# Substitutions in a nanobody against an ABM domain protein

The target was an ABM domain-containing protein from an unclassified member of the Chloroflexota, and the sequence used may represent just one domain of it.

Target sequence: MGENNMVVVQNRITAPASMAERIEHGFGQHSNLNEQPGFVSFKLLKATQAPGVAEDEVLYIASTEWESMEAYEAWRSGDAFARAHSGGQGPMRATLEIFEVKVTR

The site spanned helices, strands and loops of the target, and included both hydrophobic and polar side chains. The binder was a nanobody (VHH) of 125 residues, with three binding loops, CDR1 to CDR3, on a supporting framework.

Starting nanobody: DVQLVESGGGSVQAGGSLRLSCAASGKSIDDYIMGWFRQAPGKEREGVAAGPSKYDPAYYADSVKGRFTVSLDNAENTVYLQMNSLKPEDTALYYCAALDLLSILGSGGGLYYYWGQGTQVTVSS

A model of the two together, with the target as the first chain:
Amino acid sequence: MGENNMVVVQNRITAPASMAERIEHGFGQHSNLNEQPGFVSFKLLKATQAPGVAEDEVLYIASTEWESMEAYEAWRSGDAFARAHSGGQGPMRATLEIFEVKVTR
Amino acid sequence: DVQLVESGGGSVQAGGSLRLSCAASGKSIDDYIMGWFRQAPGKEREGVAAGPSKYDPAYYADSVKGRFTVSLDNAENTVYLQMNSLKPEDTALYYCAALDLLSILGSGGGLYYYWGQGTQVTVSS
Repeated sequence: MGENNMVVVQNRITAPASMAERIEHGFGQHSNLNEQPGFVSFKLLKATQAPGVAEDEVLYIASTEWESMEAYEAWRSGDAFARAHSGGQGPMRATLEIFEVKVTR
Repeated sequence: DVQLVESGGGSVQAGGSLRLSCAASGKSIDDYIMGWFRQAPGKEREGVAAGPSKYDPAYYADSVKGRFTVSLDNAENTVYLQMNSLKPEDTALYYCAALDLLSILGSGGGLYYYWGQGTQVTVSS
């Protein structure tokens, strides 16, 4: 059995369809993620078929893959922007899910 | 870090107008999704308007659509909220906000905004 401690961290983003270009541009900007120890990949996924998404909304998944949970936590805990906090009700919503990678082929 | 300072709040009678300004410093407003929020006493902070940008038109909450207009001045690094036909229910502390979209990746499940200190708008009947 090969050890696979990889995790996938997904931010599910729901936003008005009119914000789609800004979201794609924002996530297309370079960042220092490729330099982070244990970072594997980033993908911005746009839902083309998703139940429960309103016709005037878009759904994105901002997905990062990491060699381990420890690598992800080290990067997240080193964030110098701890002043930020959640806003109230706005047009964009985000939720987080974290997954262990159990099978790779 | 971006720092935001709101101004232009005050007291006005119902039906009146006010123009709020949000001066940004430290970073360009082009690097953020800019928005306006408000919070009445005992209520959650709610989004009022967002944008515009070169990528997106302005977005408005239904409760203010047709009465409020957002605009920006890139040369002054400033965002404006023009509020017309004000109603007593518009009474709130108004905040300018800047969302760094990439910060979502490290957020642990939230949208993180940079906030100003707010400017009070009071609409009397």

Residues are numbered sequentially along each chain, not by an antibody scheme. Every structure and outcome here came from computation, and nothing was measured in the laboratory. In each round, a script made one or two substitutions in the best design so far.

## Round 1: D56N

D56N replaced an aspartate in the binder's CDR2 that packed against the target's M19 and R22. Relative to the starting design, it made the nanobody a poorer predicted binder, and it was discarded.

Asparagine still touched M19 but no longer R22. It has nearly the shape of aspartate without the charge, so the loss may reflect a weaker attraction to the target's arginine.

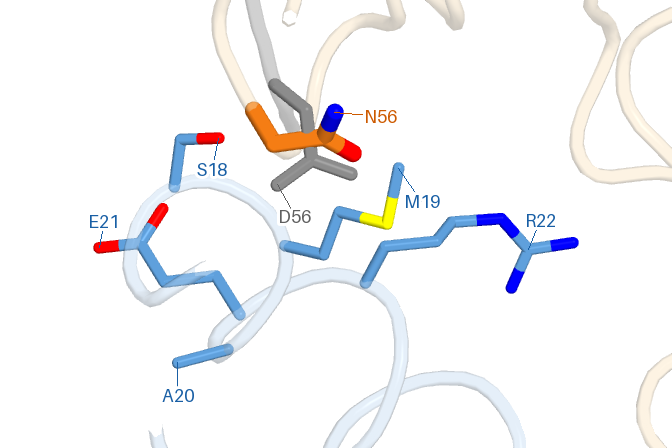
D56N beside the target's M19, E21 and R22, with the old side chain in gray, the new one in orange and target residues in blue. Only one of the repeated predictions is pictured each time, with dashes for its possible hydrogen bonds; the text goes by what most predictions agree on, which may be fewer bonds.

## Round 2: Y59W

Y59W enlarged a CDR2 aromatic residue that rested on the target's P16 and P91. The substitution raised predicted affinity and became part of the best design so far.

Tryptophan met the same prolines. Proline rings stack well on aromatic faces, and the broader indole probably covered them better. The gain came even though the binder's L101 lost contact with the target's M92, and the binder's Y112 with the target's A84 and H85.

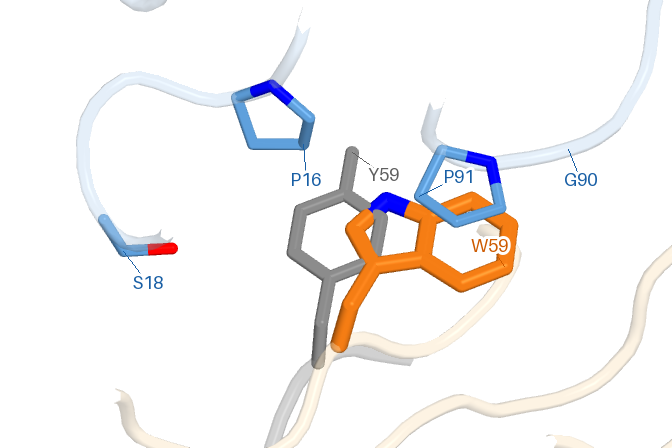
Y59W with the target's P16, S18, G90 and P91.

## Round 3: L99G

L99G removed a CDR3 side chain that lay against the target's M92. Modeling suggested that the binder lost affinity, so leucine stayed.

Glycine made no lasting contact, and the binder shifted on the target. Its D56 gained a salt bridge to the target's R22, while its D30 lost a backbone hydrogen bond to that arginine. The hydrophobic contact with M92 may have helped to hold the pose.

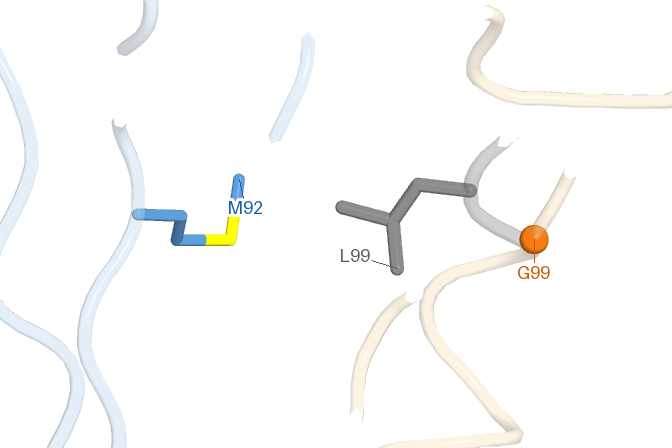
L99G with the target's M92.

## Round 4: I33W and G109Y

I33W altered a CDR1 residue that packed on the target's R22, and G109Y a CDR3 glycine that brushed the target's N11, R83, A94 and L96. Following these substitutions, the complex showed greatly impaired predicted binding, and neither was kept.

The binder moved, and its D30 again lost the bond to R22. Its W33 found no stable partner, and its Y109 only grazed the target's R76 and L96. Either large ring could have caused crowding.

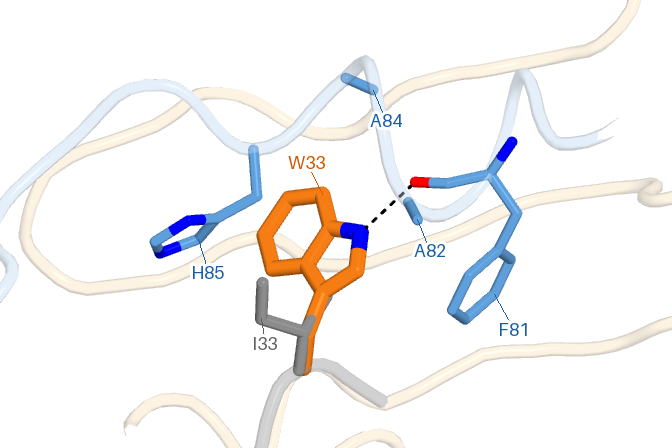
I33W near the target's F81, A82, A84 and H85, with the old binder laid onto the new pose.

## Round 5: I104V

I104V shortened a CDR3 residue that contacted the target's strand residues N11 and I13. The model suggested that affinity stayed about where it was, and isoleucine was retained.

Valine packed on the target's F27 instead. The binder's Y112 also regained contact with the target's A84, and its Y113 formed a backbone hydrogen bond with the target's H85. A slightly smaller hydrophobic residue thus seemed acceptable here.

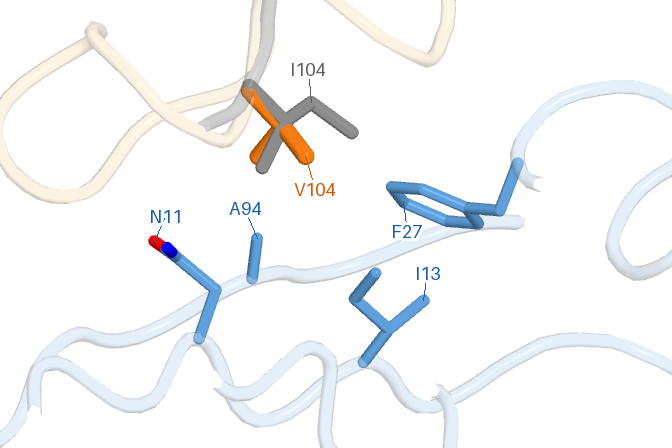
I104V with the target's N11, I13, F27 and A94.

## Round 6: Y32E and I104K

Y32E changed a CDR1 residue whose backbone bonded to the target's R22, while I104K changed the residue lying on the target's N11 and I13. Relative to the best design so far, the pair made the nanobody a far poorer predicted binder and was rejected.

The complex could not be modeled reliably. Burying lysine among largely nonpolar neighbors would be costly, but the glutamate may also have contributed.

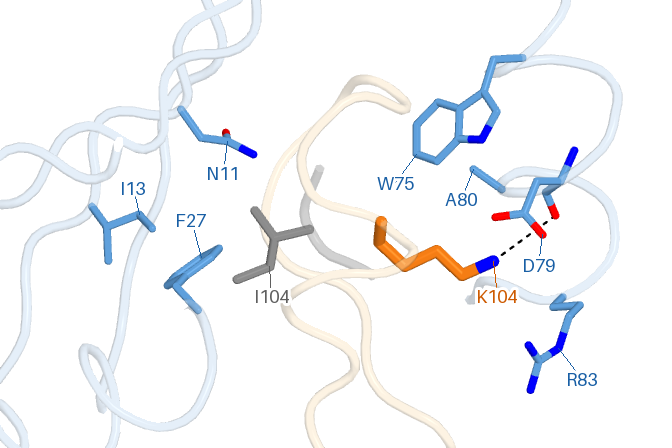
I104K with the target's N11, I13, F27 and W75.

## Round 7: I33V and Y112N

I33V trimmed the CDR1 side chain against the target's R22, and Y112N replaced a CDR3 tyrosine then resting on the target's A80. Together they raised predicted affinity greatly, and both were carried forward.

The binder's V33 still packed on R22, while its N112 only skimmed the target's A82, R83 and S86. The binder's G110 gained a backbone hydrogen bond with the target's A94, and its L101 exchanged the target's I23 for R22 and M92. The smaller residues may have let CDR3 settle more closely, though neither can be credited individually.

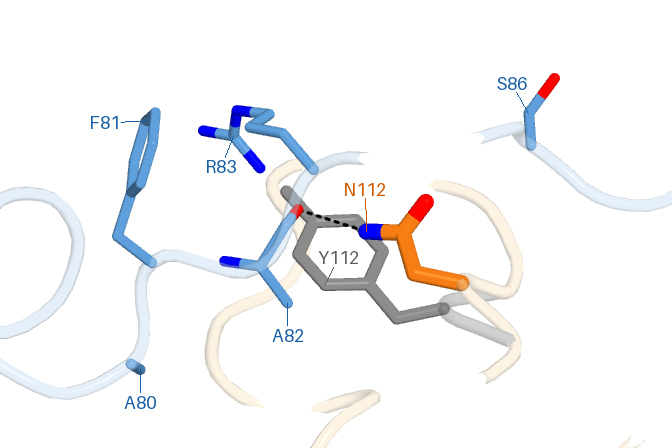
Y112N with the target's A80, A82, R83 and S86.

## Round 8: S53A and G108P

S53A altered a CDR2 serine in light contact with the target's R22, and G108P a CDR3 glycine just reaching the target's Y72, R76 and L96. Modeling suggested that the binder lost much of its affinity, and the pair was dropped.

The binder's A53 packed on R22, and its P108 still grazed R76 and L96. However, the binder's Y32 lost its bond to R22, and its Y55 lost both packing on R22 and a hydrogen bond to the target's H25. The binder's D56 bonded to the backbone of the target's E21, bringing like charges together. Alanine may have disturbed CDR2, or proline may have strained CDR3.

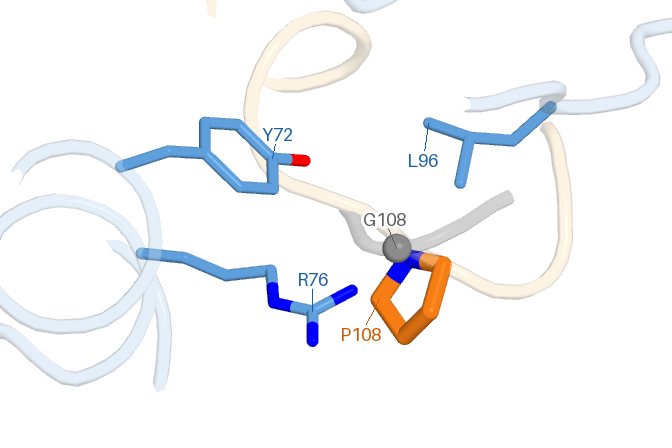
G108P with the target's Y72, R76 and L96.

## Round 9: G109S and L111Y

Both substitutions lay in CDR3, where G109 lightly touched the target's N11, A94 and L96, and L111 packed on the target's M92 and A94. Following the change, the complex showed severely impaired predicted binding, so the previous design stood.

No trustworthy pose emerged. These positions flanked the binder's G110, and added bulk at either might have disrupted its backbone pairing with A94.

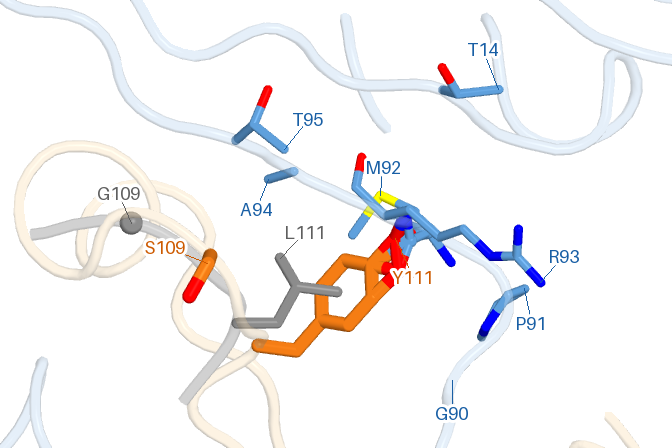
L111Y and G109S with the target's M92, R93, A94 and T95.

## Round 10: I104D and L111D

Aspartate replaced both the binder's I104, now against the target's N11, I13 and F27, and its L111, against the target's M92 and A94. The model suggested that this left affinity far lower than before, and both were discarded.

The binder could not be placed with confidence. Carboxylates are costly to strip of water and were probably poor matches for these mostly nonpolar surfaces, although their separate effects remained unknown.

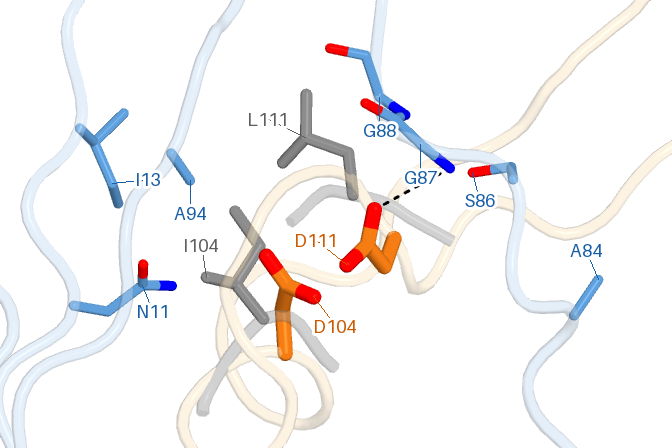
L111D and I104D with the target's N11, I13, S86 and A94.

## Round 11: W59Y

W59Y restored the original CDR2 tyrosine where tryptophan lay on the target's P16 and P91. Relative to the best design so far, this made a poorer predicted binder, so tryptophan remained.

Tyrosine touched the same prolines, so the contacts alone did not explain the difference. The result agreed with round 2, again suggesting that the larger ring covered them better.

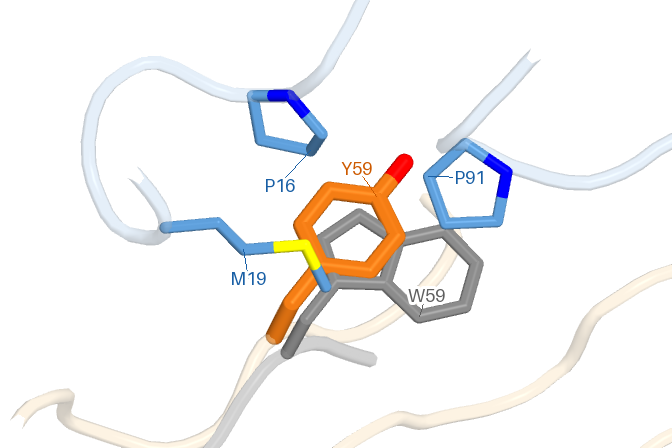
W59Y with the target's P16, M19 and P91.

## Round 12: Y55A and L111K

The binder's Y55, in CDR2, packed along the target's helix at E21, R22 and H25 and hydrogen-bonded to H25, while its L111 sat on the target's M92 and A94. Changing them to alanine and lysine lowered predicted affinity sharply, and neither change was adopted.

There was no dependable model of the complex. Losing the tyrosine ring and placing a charge against a nonpolar patch were both plausible causes.

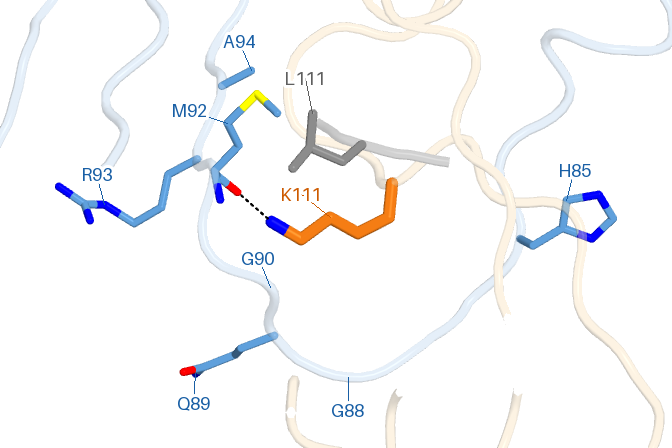
L111K with the target's M92, R93 and A94.

## Round 13: G109M

G109M added a long side chain where CDR3 passed lightly over the target's N11, A94 and L96. Modeling suggested that the binder lost a great deal of affinity, and glycine was kept.

Methionine merely brushed the target's A84 and S86, and the backbone bond between the binder's G110 and the target's A94 disappeared. This single substitution suggested that the loop needed glycine's small size or flexibility, consistent with the pairs containing tyrosine or serine here.

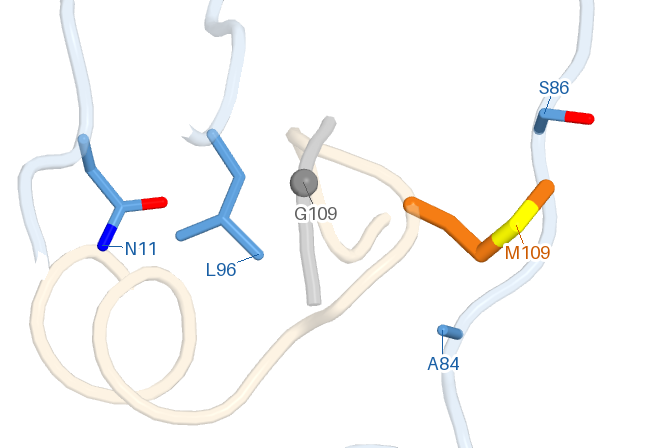
G109M with the target's N11, A84, S86 and L96.

## Round 14: D56I

D56I changed the CDR2 aspartate, which at this stage packed only on the target's M19. Following the substitution, the complex showed impaired predicted binding, and aspartate stayed.

Isoleucine touched both M19 and the target's R22, so added contact did not account for the outcome. Like asparagine, it removed a negative charge near R22. That charge may have mattered even without a steady salt bridge.

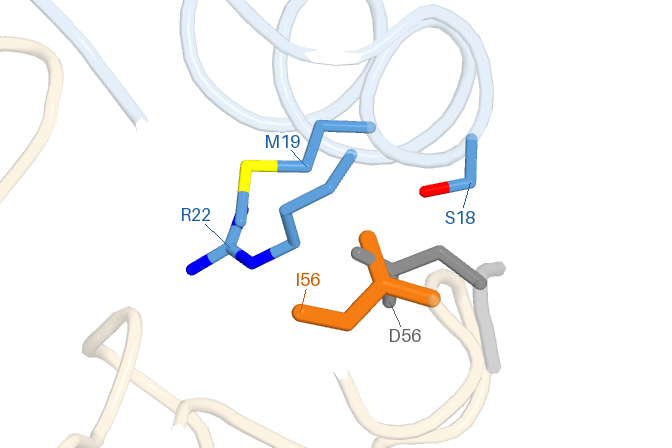
D56I with the target's S18, M19 and R22.

## Round 15: L99I

L99I replaced the CDR3 leucine on the target's M92 with its isomer. The model suggested that this left affinity much lower than before, and it was rejected.

Isoleucine, like glycine earlier, failed to hold contact with M92. It branches closer to the backbone than leucine, so shape and reach probably mattered as well as hydrophobicity.

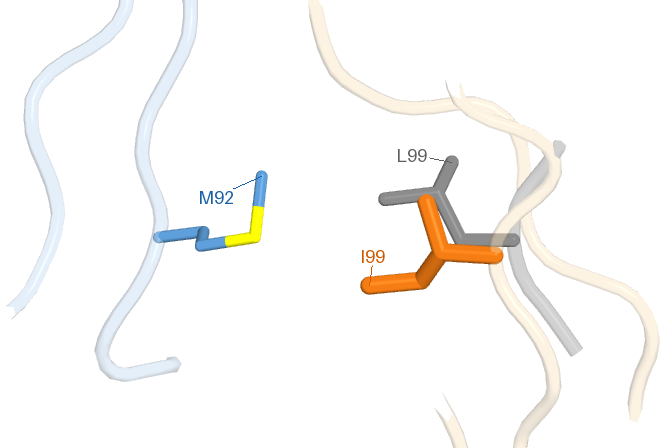
L99I with the target's M92.

## Round 16: L105A

L105A shortened a CDR3 leucine nestled among the target's F27, F42, A62, T64 and W75. Relative to the best design so far, it made a far poorer predicted binder and was not retained.

The binder no longer had a well-defined pose. Alanine would leave this largely hydrophobic pocket unfilled, which suggested that leucine served as an anchor.

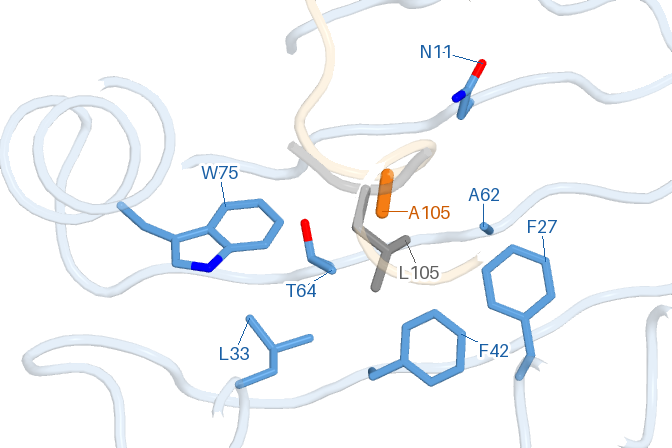
L105A with the target's F27, F42, A62, T64 and W75.

## Round 17: L105I

L105I changed the branching of the same binder residue, in the pocket lined by the target's F27, F42, A62, T64 and W75. It lowered predicted affinity, so leucine remained.

Isoleucine kept only the W75 contact, although the binder's framework residue W115 gained packing on the target's G87. The penalty was milder than with alanine, as expected if isoleucine supplied the volume but fitted the pocket less well.

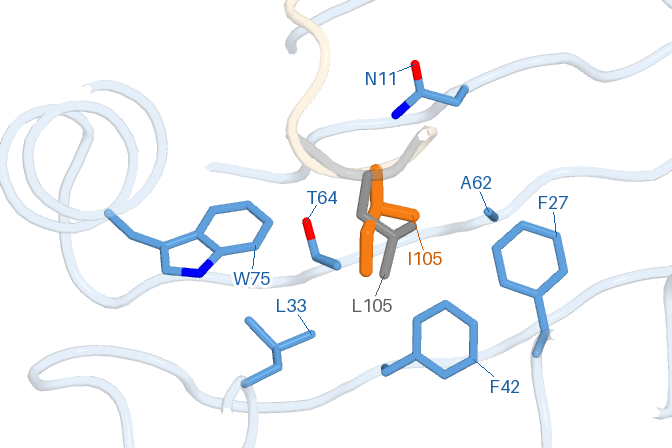
L105I with the target's F27, F42, A62, T64 and W75.

## Round 18: Y32W

Y32W enlarged the CDR1 residue whose backbone bonded to the target's R22. Modeling suggested that the binder retained about the same affinity, and tyrosine was left in place.

Tryptophan preserved the bond. Because that contact used the binder's main chain, the choice of aromatic ring probably mattered little.

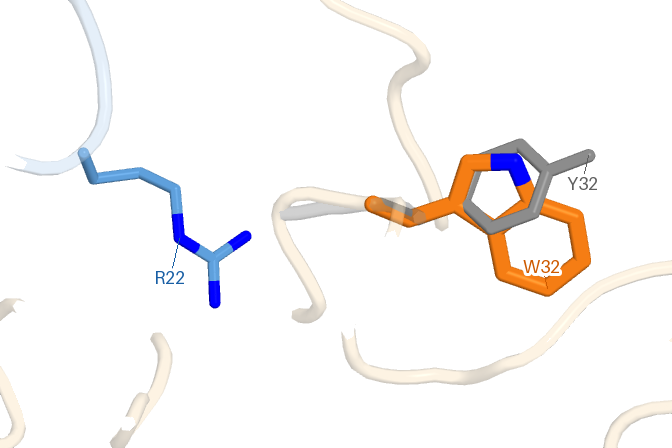
Y32W with the target's R22.

## The resulting design

The best design overall was the one from round 7, carrying I33V, Y59W and Y112N. Its interface was modeled with confidence, and it was predicted to bind far better than the starting nanobody.

Final nanobody: DVQLVESGGGSVQAGGSLRLSCAASGKSIDDYVMGWFRQAPGKEREGVAAGPSKYDPAWYADSVKGRFTVSLDNAENTVYLQMNSLKPEDTALYYCAALDLLSILGSGGGLNYYWGQGTQVTVSS

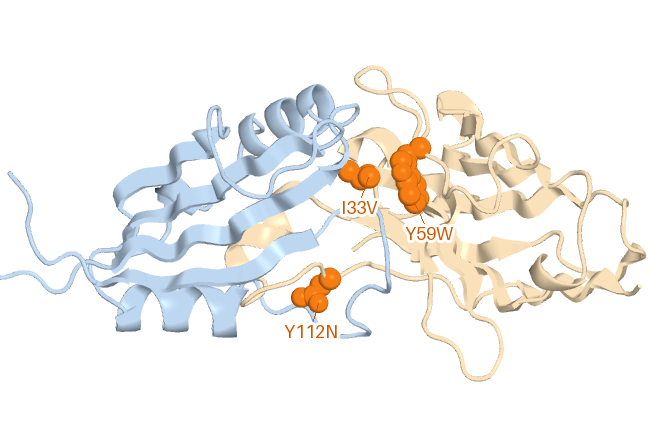
The whole final complex, with the target in pale blue, the binder in pale orange and the side chains that differ from the start as orange spheres.

## What the predictions favored

The predictions favored a hydrophobic CDR3 of precise shape. The binder needed leucine at 105 for the pocket around the target's F27, F42 and W75, and leucine at 99 for the target's M92. Isoleucine was an inferior substitute at both. Binder position 104 accepted isoleucine or valine. Every pair that put a charge at 104 or replaced the binder's L111 fared badly, though none isolated those effects. Glycine was preferred at binder position 109, beside the backbone bond from G110 to the target's A94.

In CDR2, the models favored tryptophan at 59 over the target's P16 and P91, and aspartate at 56 near the target's M19 and R22. The binder's Y55 contacted the target's helix, and its CDR1 backbone bonded to R22, with either tyrosine or tryptophan at 32. The smaller V33 and N112 were favored as a pair. The binder's framework residues E44, R45 and G47 bonded to the target's Q89 but were never varied.

Overall, the predictions argued against emptying or reshaping the leucine contacts, placing charge on the nonpolar patches, and adding bulk or rigidity at the CDR3 glycines tested.